# An antibody Fv against the copper chaperone CopZ

The target is the *Bacillus* copper chaperone CopZ: MNRTTMTVPEMTCDHCEESIKNALLSLDGVAGVSIALQGKTVEVDYNPEQTSESLIKEAIENEGYGIA

The starting Fv, numbered sequentially along each chain: VH: QVQLQESGPGLVAPSQSLSITCTVSGFSLTSRSVNWVRQPPGKGLEWLGMIYVSGRTNYNSALKSRLSISKDNSKSQVFLKMNSLHTDDTARYYCARQEGPGGLYWGQGTTVTVSS VL: DIVLTQSPASLSASVGETVTITCRASGNVNKKLAWYQQKQGKSPQLLVYYASYLADGVPSRFSGSGSGTQYSLKINSLQPDDFGSYYCQHNFLAPLTFGGGTKLEIK

This is the structural model for those sequences.
Amino acid sequence: MNRTTMTVPEMTCDHCEESIKNALLSLDGVAGVSIALQGKTVEVDYNPEQTSESLIKEAIENEGYGIA
Amino acid sequence: QVQLQESGPGLVAPSQSLSITCTVSGFSLTSRSVNWVRQPPGKGLEWLGMIYVSGRTNYNSALKSRLSISKDNSKSQVFLKMNSLHTDDTARYYCARQEGPGGLYWGQGTTVTVSS
Amino acid sequence: DIVLTQSPASLSASVGETVTITCRASGNVNKKLAWYQQKQGKSPQLLVYYASYLADGVPSRFSGSGSGTQYSLKINSLQPDDFGSYYCQHNFLAPLTFGGGTKLEIK
């Protein structure tokens, strides 16, 4: 299991958190997602044999957000 | 208030290139991705492609060889270019902001007619 | 590419009726499904995002539901202003394809 942490500056609402969590948890190989709204961070635990940091970033970007 | 406004050539000859500019206001291109969609007269919506906040792009696979999407964050502009136009490319062209939870917020669109 | 199949392609209904439009995906889109309304000569407008959340200003007589590959839009108590075309779109994985549309006409 690998862990990556990303800053998503525009993540400011309850629907934003739920949407990002659901997007990431629906990827094969994502084991956990932790979101800190105060710091605007998304922490992802994932299996590097099934997914990648690149695919995780793309899933967040597909919601329309930038990653710092 | 969020606005997207498309500006295009109106009438273009076949085999030429199409260039459309989307000027955005009320949000930053450093915070939201932008999509391009077209609608031929009397037909449905066709997704053309998008540019992410990072500048990365994705395109409709059937049109990818003819499409280029770029942007200038400082000018709040997104650009669509399509080469080798056919009469089938006659459509209303929209730019649309990707909403955070999903979905699109649309510009007014601009009509492009490809005619010899 | 994920293909969205909308049904019906067209629908006639009376004011006050309830209608349901369906959208079937060729693969799981994990609720990344939006609905748009387009009135004649106008841009599409977002009605529903993430399968079931109403966009701001959309009347509560609209509702979306579904998961996996099966989604629907329900319009209770049809009003004259509801006529036009309706499209589903997924935003799960590019290309972000649209359904073929449903034209809703007054009887």

All structures here are computed, and the effects on binding are estimates that no experiment has tested.

## The CDR loops

The first mutant carries heavy-chain E99W in CDR-H3. The model cannot place the starting Fv reliably on CopZ, so Glu99 has no assignable contacts. Tryptophan is predicted to diminish binding. The mutant's placement is also uncertain, leaving no structural explanation.

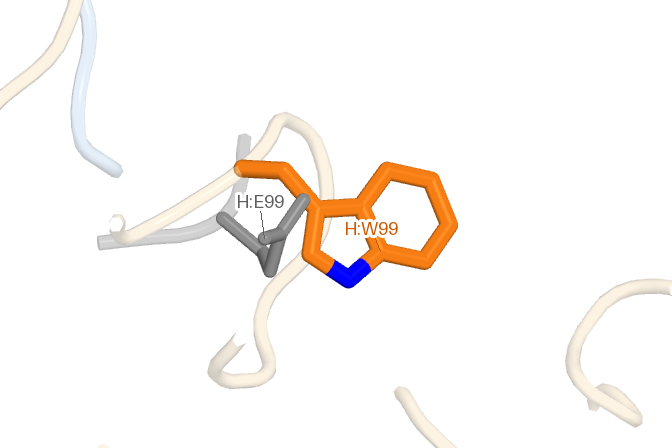
Heavy-chain E99W, with the old side chain gray and the new one orange; target residues, blue in other close-ups, are too distant to be drawn. Only one of the repeated predictions is pictured each time, with dashes for its possible hydrogen bonds; a bond that most other predictions lack is treated as absent in the text.

Next come heavy-chain S33R and P101S with light-chain Y53N and L93Q, all at positions without known partners. By the model, this mutant is less likely to bind. It finds no settled orientation, and no single substitution can be blamed.

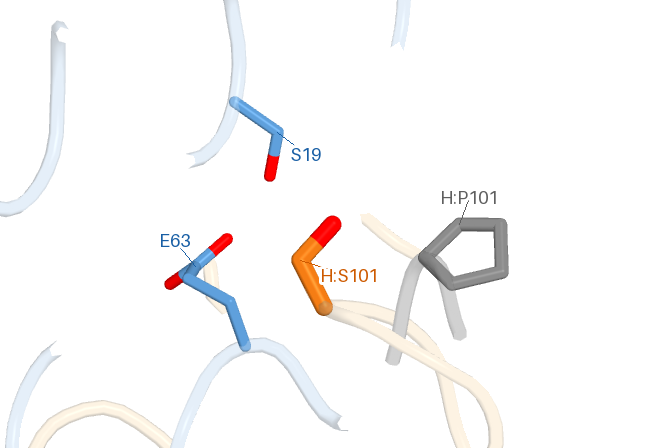
Heavy-chain P101S near target Ser19 and Glu63, with the earlier binder superposed on the mutant's pose.

Heavy-chain R32M replaces a CDR-H1 arginine whose contacts are likewise undefined. Predicted binding falls. The docking remains unresolved, though losing a positive charge may be unhelpful against so acidic a target.

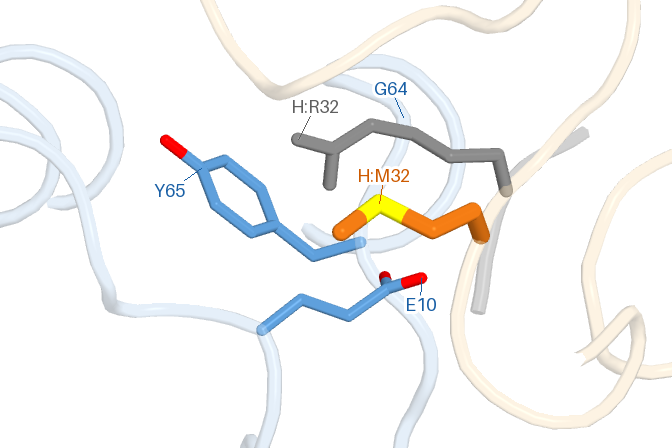
Heavy-chain R32M beside target Glu10, Gly64 and Tyr65.

Light-chain K32L changes a CDR-L1 lysine, again with no established partner. It is predicted to boost binding, and the mutant becomes the current lead. The Fv now has a defined pose, with Leu32 against target Glu63. A compact nonpolar side chain probably settles there more easily than a flexible, charged one.

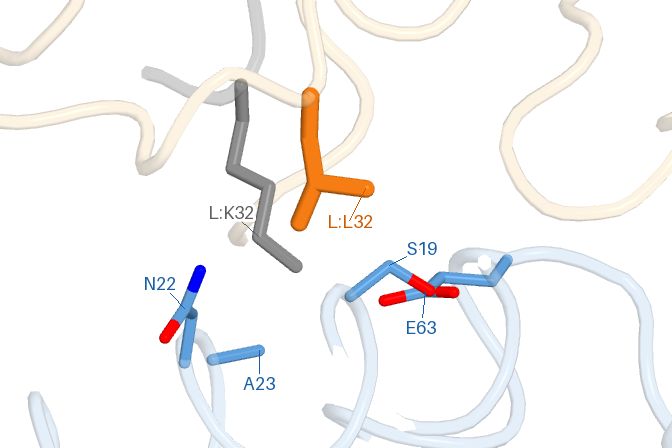
Light-chain K32L among target Ser19, Asn22, Ala23 and Glu63.

## Around target Glu10 and the first helix

One mutant combines heavy-chain S31G and R32W with light-chain Y49L and L93K. In the current lead, heavy-chain Ser31 rests on target Glu10 and Arg32 forms a salt bridge with it. Light-chain Tyr49 grazes target His15, while Leu93 brushes Leu27 and Asn62. Binding is predicted to drop sharply, and the pose becomes uncertain. Disrupting both Glu10 contacts could contribute, but the substitutions are not separable.

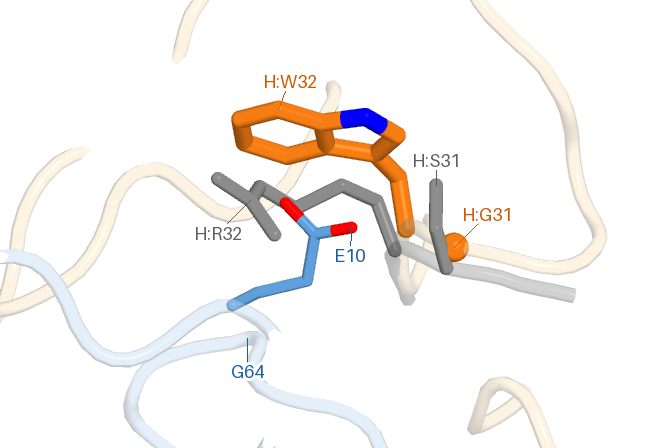
Heavy-chain R32W and S31G near target Glu10 and Gly64, with the mutant superposed on the earlier pose.

Light-chain Y50F removes the hydroxyl from a CDR-L2 tyrosine that lies on target Glu18 and Ser19 and hydrogen-bonds to Asn22. The model makes this mutant much more likely to bind, and it takes over as the current lead. Phe50 packs against all three helix residues. Elsewhere in the light chain, Tyr49 settles on target His15 and Asn91 gains a hydrogen bond to Glu63, while Phe92 leaves Ala23. The hydroxyl may have cost more to accommodate than its bond repaid.

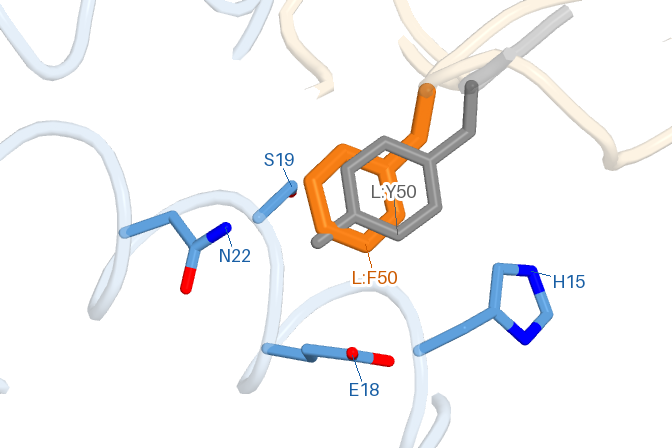
Light-chain Y50F with target His15, Glu18, Ser19 and Asn22.

Heavy-chain G100K adds a side chain where CDR-H3 makes only a backbone hydrogen bond to target Gly64. The substitution is predicted to boost binding and joins the current lead. Lys100 lies along target Gly64 and Tyr65, forming a salt bridge with Glu10 and a hydrogen bond to its backbone. Heavy-chain Arg32 gives up its own Glu10 bridge, while Arg56 gains one to target Glu61. Lysine seems to suit this loop region by offering a long packing surface with a charged tip.

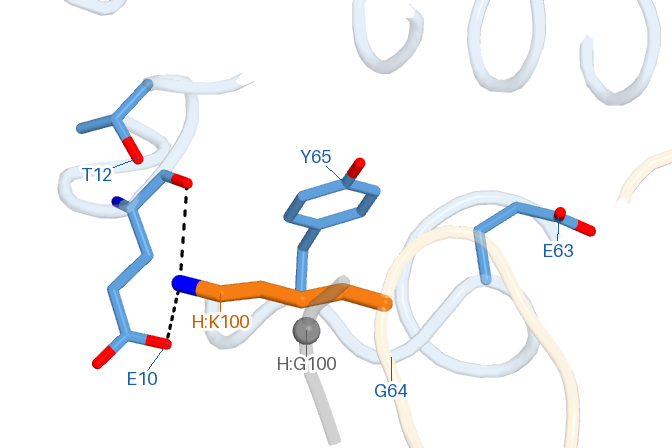
Heavy-chain G100K with target Glu10, Thr12, Glu63, Gly64 and Tyr65.

Heavy-chain K100L then replaces that lysine, with its bonds to target Glu10 and its packing on Gly64 and Tyr65. The mutant is less likely to bind, by the model. Leucine keeps the packing but loses both bonds, suggesting that the amino group contributes here. The current lead retains Lys100.

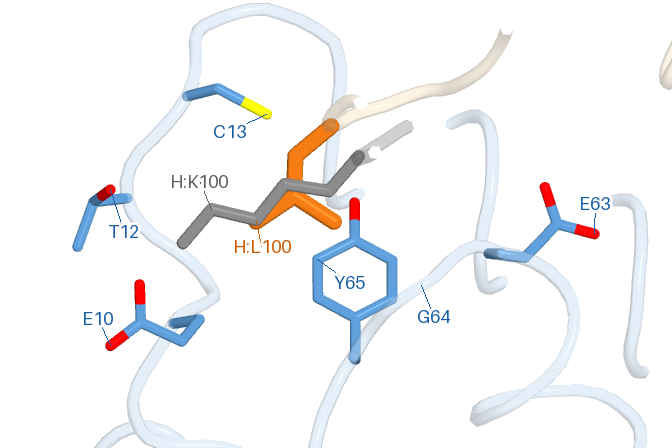
Heavy-chain K100L with target Glu10, Thr12, Cys13, Glu63, Gly64 and Tyr65.

## Across both target helices

Heavy-chain R32P and R56D arrive with light-chain N30D and Y53R. Heavy-chain Arg32 only skims target Glu10 and Gly64, but Arg56 pairs with Glu61. Light-chain Asn30 hydrogen-bonds to target Asn22 and Ser26, and Tyr53 rests on His15. Together they are predicted to diminish binding severely, and no dependable pose remains. An aspartate facing Glu61 is a plausible liability, though it is not tested alone.

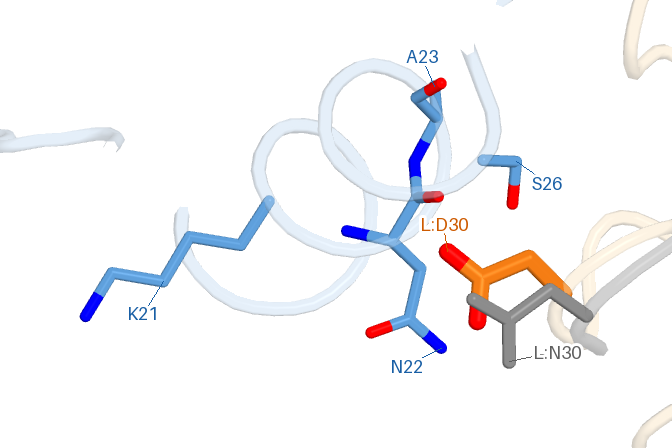
Light-chain N30D near target Lys21, Asn22, Ala23 and Ser26, with the mutant superposed on the earlier pose.

Heavy-chain V53T alters a CDR-H2 valine that makes no consistent contact with CopZ. Predicted binding is essentially unchanged, and the current lead stays. Threonine also finds no steady partner, which probably explains the indifference.

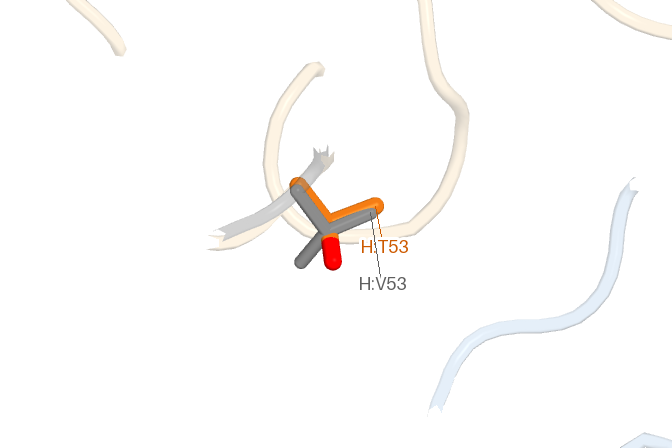
Heavy-chain V53T, with no target residue near enough to be drawn.

Light-chain L32H replaces the leucine that now sits between the helices, against target Asn22, Ala23 and Glu63. The mutant is far less likely to bind, according to the model. This is despite His32 keeping those contacts, reaching Ser19 and hydrogen-bonding to Asn22 and Glu63, with further polar contacts appearing in the heavy chain. Neighboring light-chain Asn30, however, loses its hold on target Asn22. The polar ring may be costly to bury and may disturb the loop's fit.

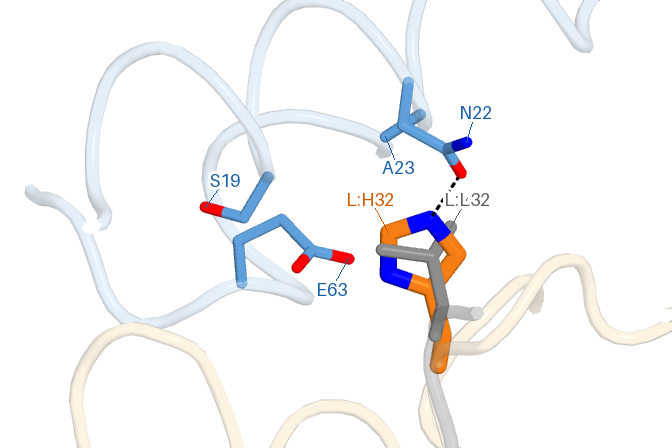
Light-chain L32H with target Ser19, Asn22, Ala23 and Glu63.

Another mutant combines heavy-chain Y52L, Q98L and K100G with light-chain F50Y. Heavy-chain Tyr52 packs on target Glu61 and Asn62 and hydrogen-bonds to the latter; Gln98 bonds to the Asn62 backbone and touches Gly64; Lys100 holds Glu10. Light-chain Phe50 covers target Glu18, Ser19 and Asn22. The predicted loss of binding is large, and the Fv no longer docks reliably. Two favorable substitutions are undone here, but their share of the loss is unknown.

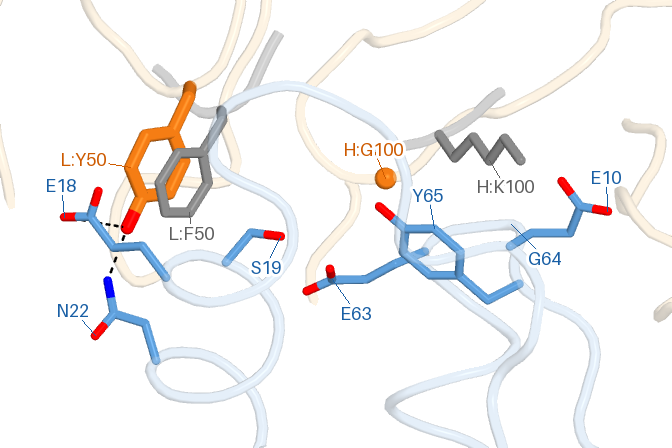
Heavy-chain K100G and light-chain F50Y with target Glu10, Glu18, Ser19, Asn22, Glu63, Gly64 and Tyr65.

Heavy-chain Y52F takes only the hydroxyl from the tyrosine that contacts target Glu61 and hydrogen-bonds to Asn62. It is predicted to diminish binding greatly. Phe52 still touches Glu61 but loses Asn62 altogether, so this hydroxyl appears to anchor the ring on the second helix.

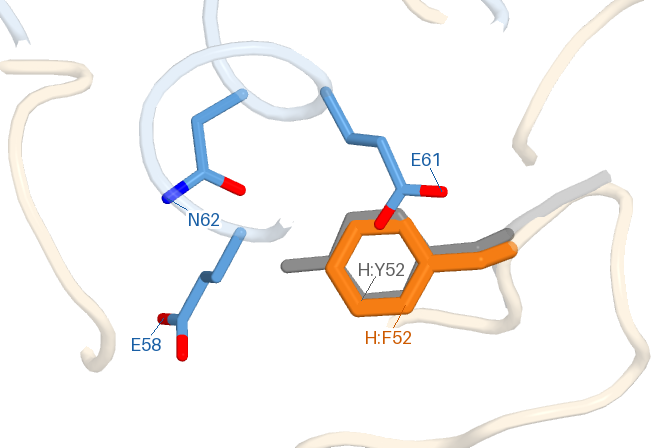
Heavy-chain Y52F with target Glu58, Glu61 and Asn62.

## The center and rim of the interface

Heavy-chain Q98A and G103K come with light-chain Y53D and F92L. Heavy-chain Gln98 contacts target Gly64 and the Asn62 backbone, whereas Gly103 has no steady partner. Light-chain Tyr53 lies on target His15, and Phe92 packs on Ser26 and Leu27 while its backbone bonds to Asn62. The combination is predicted to boost binding and becomes the current lead.

Light-chain Asp53 now hydrogen-bonds to target His15, and Leu92 makes only glancing contacts. In the heavy chain, Ala98 keeps touching target Gly64 and Lys103 stays clear. Heavy-chain Tyr52 reaches target Glu58 and the Val53 backbone bonds to Glu61, while Arg56 loses its bridge to Glu61 and Lys100 its bonds to Glu10. Smaller side chains may let the Fv reseat, but no one substitution can be credited.

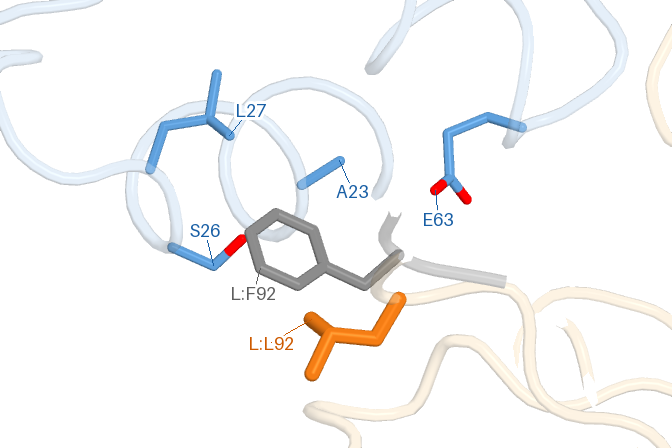
Light-chain F92L with target Ala23, Ser26, Leu27 and Glu63.

Heavy-chain K100G is next combined with light-chain L32N, F50Y and L93I. Heavy-chain Lys100 now simply rests on target Glu10. Light-chain Leu32 packs on target Ser19, Asn22, Ala23 and Glu63, Phe50 covers His15, Glu18 and Ser19, and Leu93 grazes Leu27 and Asn62. By the model, binding becomes much less likely. Heavy-chain Gly100 and light-chain Asn32 hydrogen-bond to target Glu63, light-chain Tyr50 bonds to Glu18, and Ile93 stays peripheral. Much of the packing at light-chain positions 32 and 50 is gone, and the new bonds apparently fail to compensate.

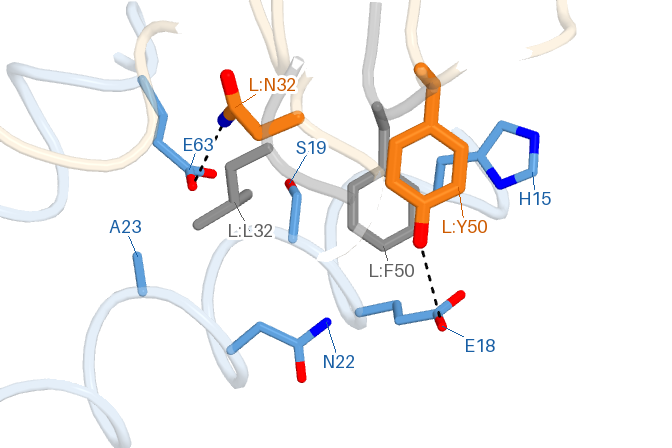
Light-chain F50Y and L32N with target His15, Glu18, Ser19, Asn22, Ala23 and Glu63.

Heavy-chain V53T returns, now that the valine touches target Glu61 and bonds to it through the backbone. The model sees no appreciable change in binding, so valine stays. Threonine keeps both contacts and adds a hydrogen bond to Glu61, which may merely replace one with water.

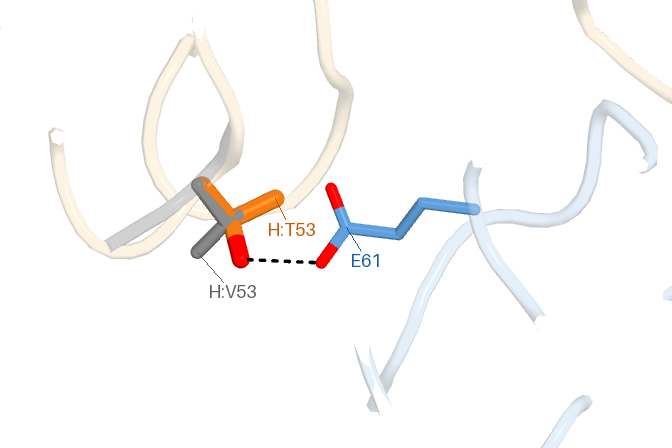
Heavy-chain V53T beside target Glu61.

Light-chain V29I enlarges a CDR-L1 residue with no lasting target contact. Predicted binding holds about level, and the current lead is retained. Isoleucine also stays off the target, so the extra methylene probably has little to act on.

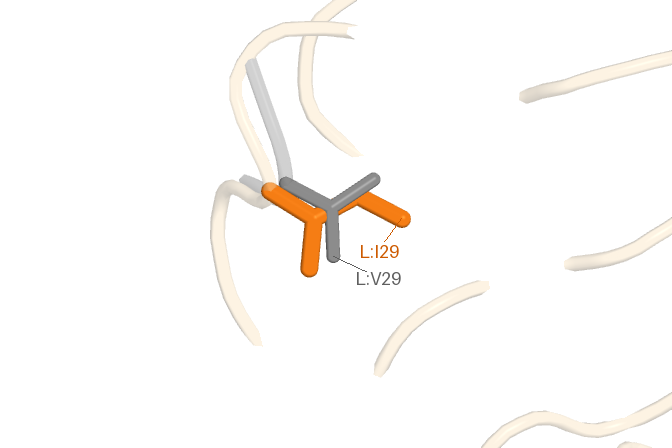
Light-chain V29I, with no target residue within drawing distance.

Heavy-chain Y52F is tried in this background, where the tyrosine spans target Glu58, Glu61 and Asn62 and hydrogen-bonds to Asn62. Predicted binding again falls steeply. Phe52 keeps the two glutamates but loses Asn62, and light-chain Asn91 loses its bond to the Asn62 backbone. The hydroxyl seems to help hold both chains against this residue.

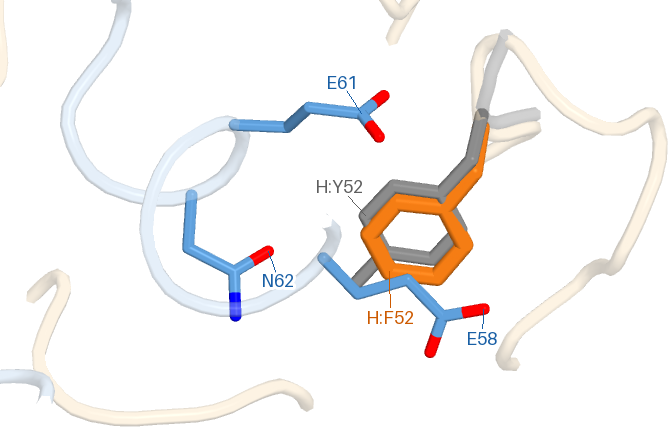
Heavy-chain Y52F alongside target Glu58, Glu61 and Asn62.

## What CopZ asks of a binder

The best design carries heavy-chain Q98A, G100K and G103K with light-chain K32L, Y50F, Y53D and F92L. By the model, it has a well-defined interface and is far more likely to bind than the starting Fv.

Its sequence is: VH: QVQLQESGPGLVAPSQSLSITCTVSGFSLTSRSVNWVRQPPGKGLEWLGMIYVSGRTNYNSALKSRLSISKDNSKSQVFLKMNSLHTDDTARYYCARAEKPGKLYWGQGTTVTVSS VL: DIVLTQSPASLSASVGETVTITCRASGNVNKLLAWYQQKQGKSPQLLVYFASDLADGVPSRFSGSGSGTQYSLKINSLQPDDFGSYYCQHNLLAPLTFGGGTKLEIK

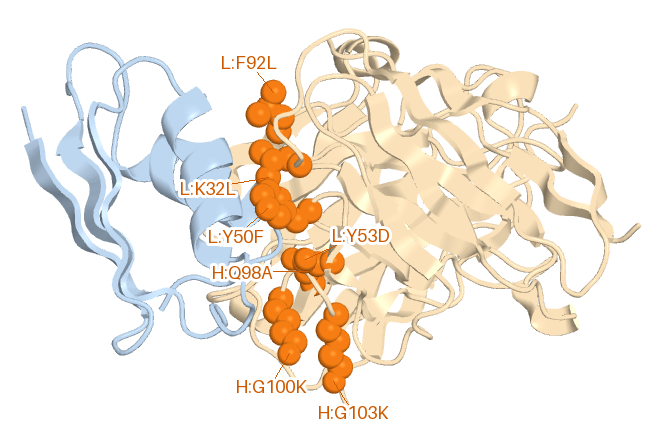
The final complex, with CopZ pale blue, the Fv pale orange and the side chains that differ from the start as orange spheres.

The predictions favor nonpolar packing on the target's first helix: leucine at light-chain 32, against Ser19, Asn22, Ala23 and the second helix's Glu63, and phenylalanine at light-chain 50, over His15, Glu18 and Ser19. On the second helix they favor tyrosine at heavy-chain 52, with its hydroxyl on target Asn62. At heavy-chain 100, near target Glu10, lysine is preferred to glycine or leucine, although its salt bridge does not persist.

Polar contacts surround these positions, none tested alone in this pose. Light-chain Asn30 bonds to target Asn22, Asp53 to His15, and Asn91 to Asn62 and Glu63. Light-chain Lys31 and heavy-chain Arg56 form salt bridges with target Glu18 and Glu58, respectively. Conservative changes at heavy-chain 53 and light-chain 29 make little predicted difference.

The predictions argue against a charged or polar residue at light-chain 32, a hydroxyl on the ring at light-chain 50, and loss of the hydroxyl at heavy-chain 52. An added hydrogen bond is not in itself a gain on this surface, particularly when it comes at the expense of packing.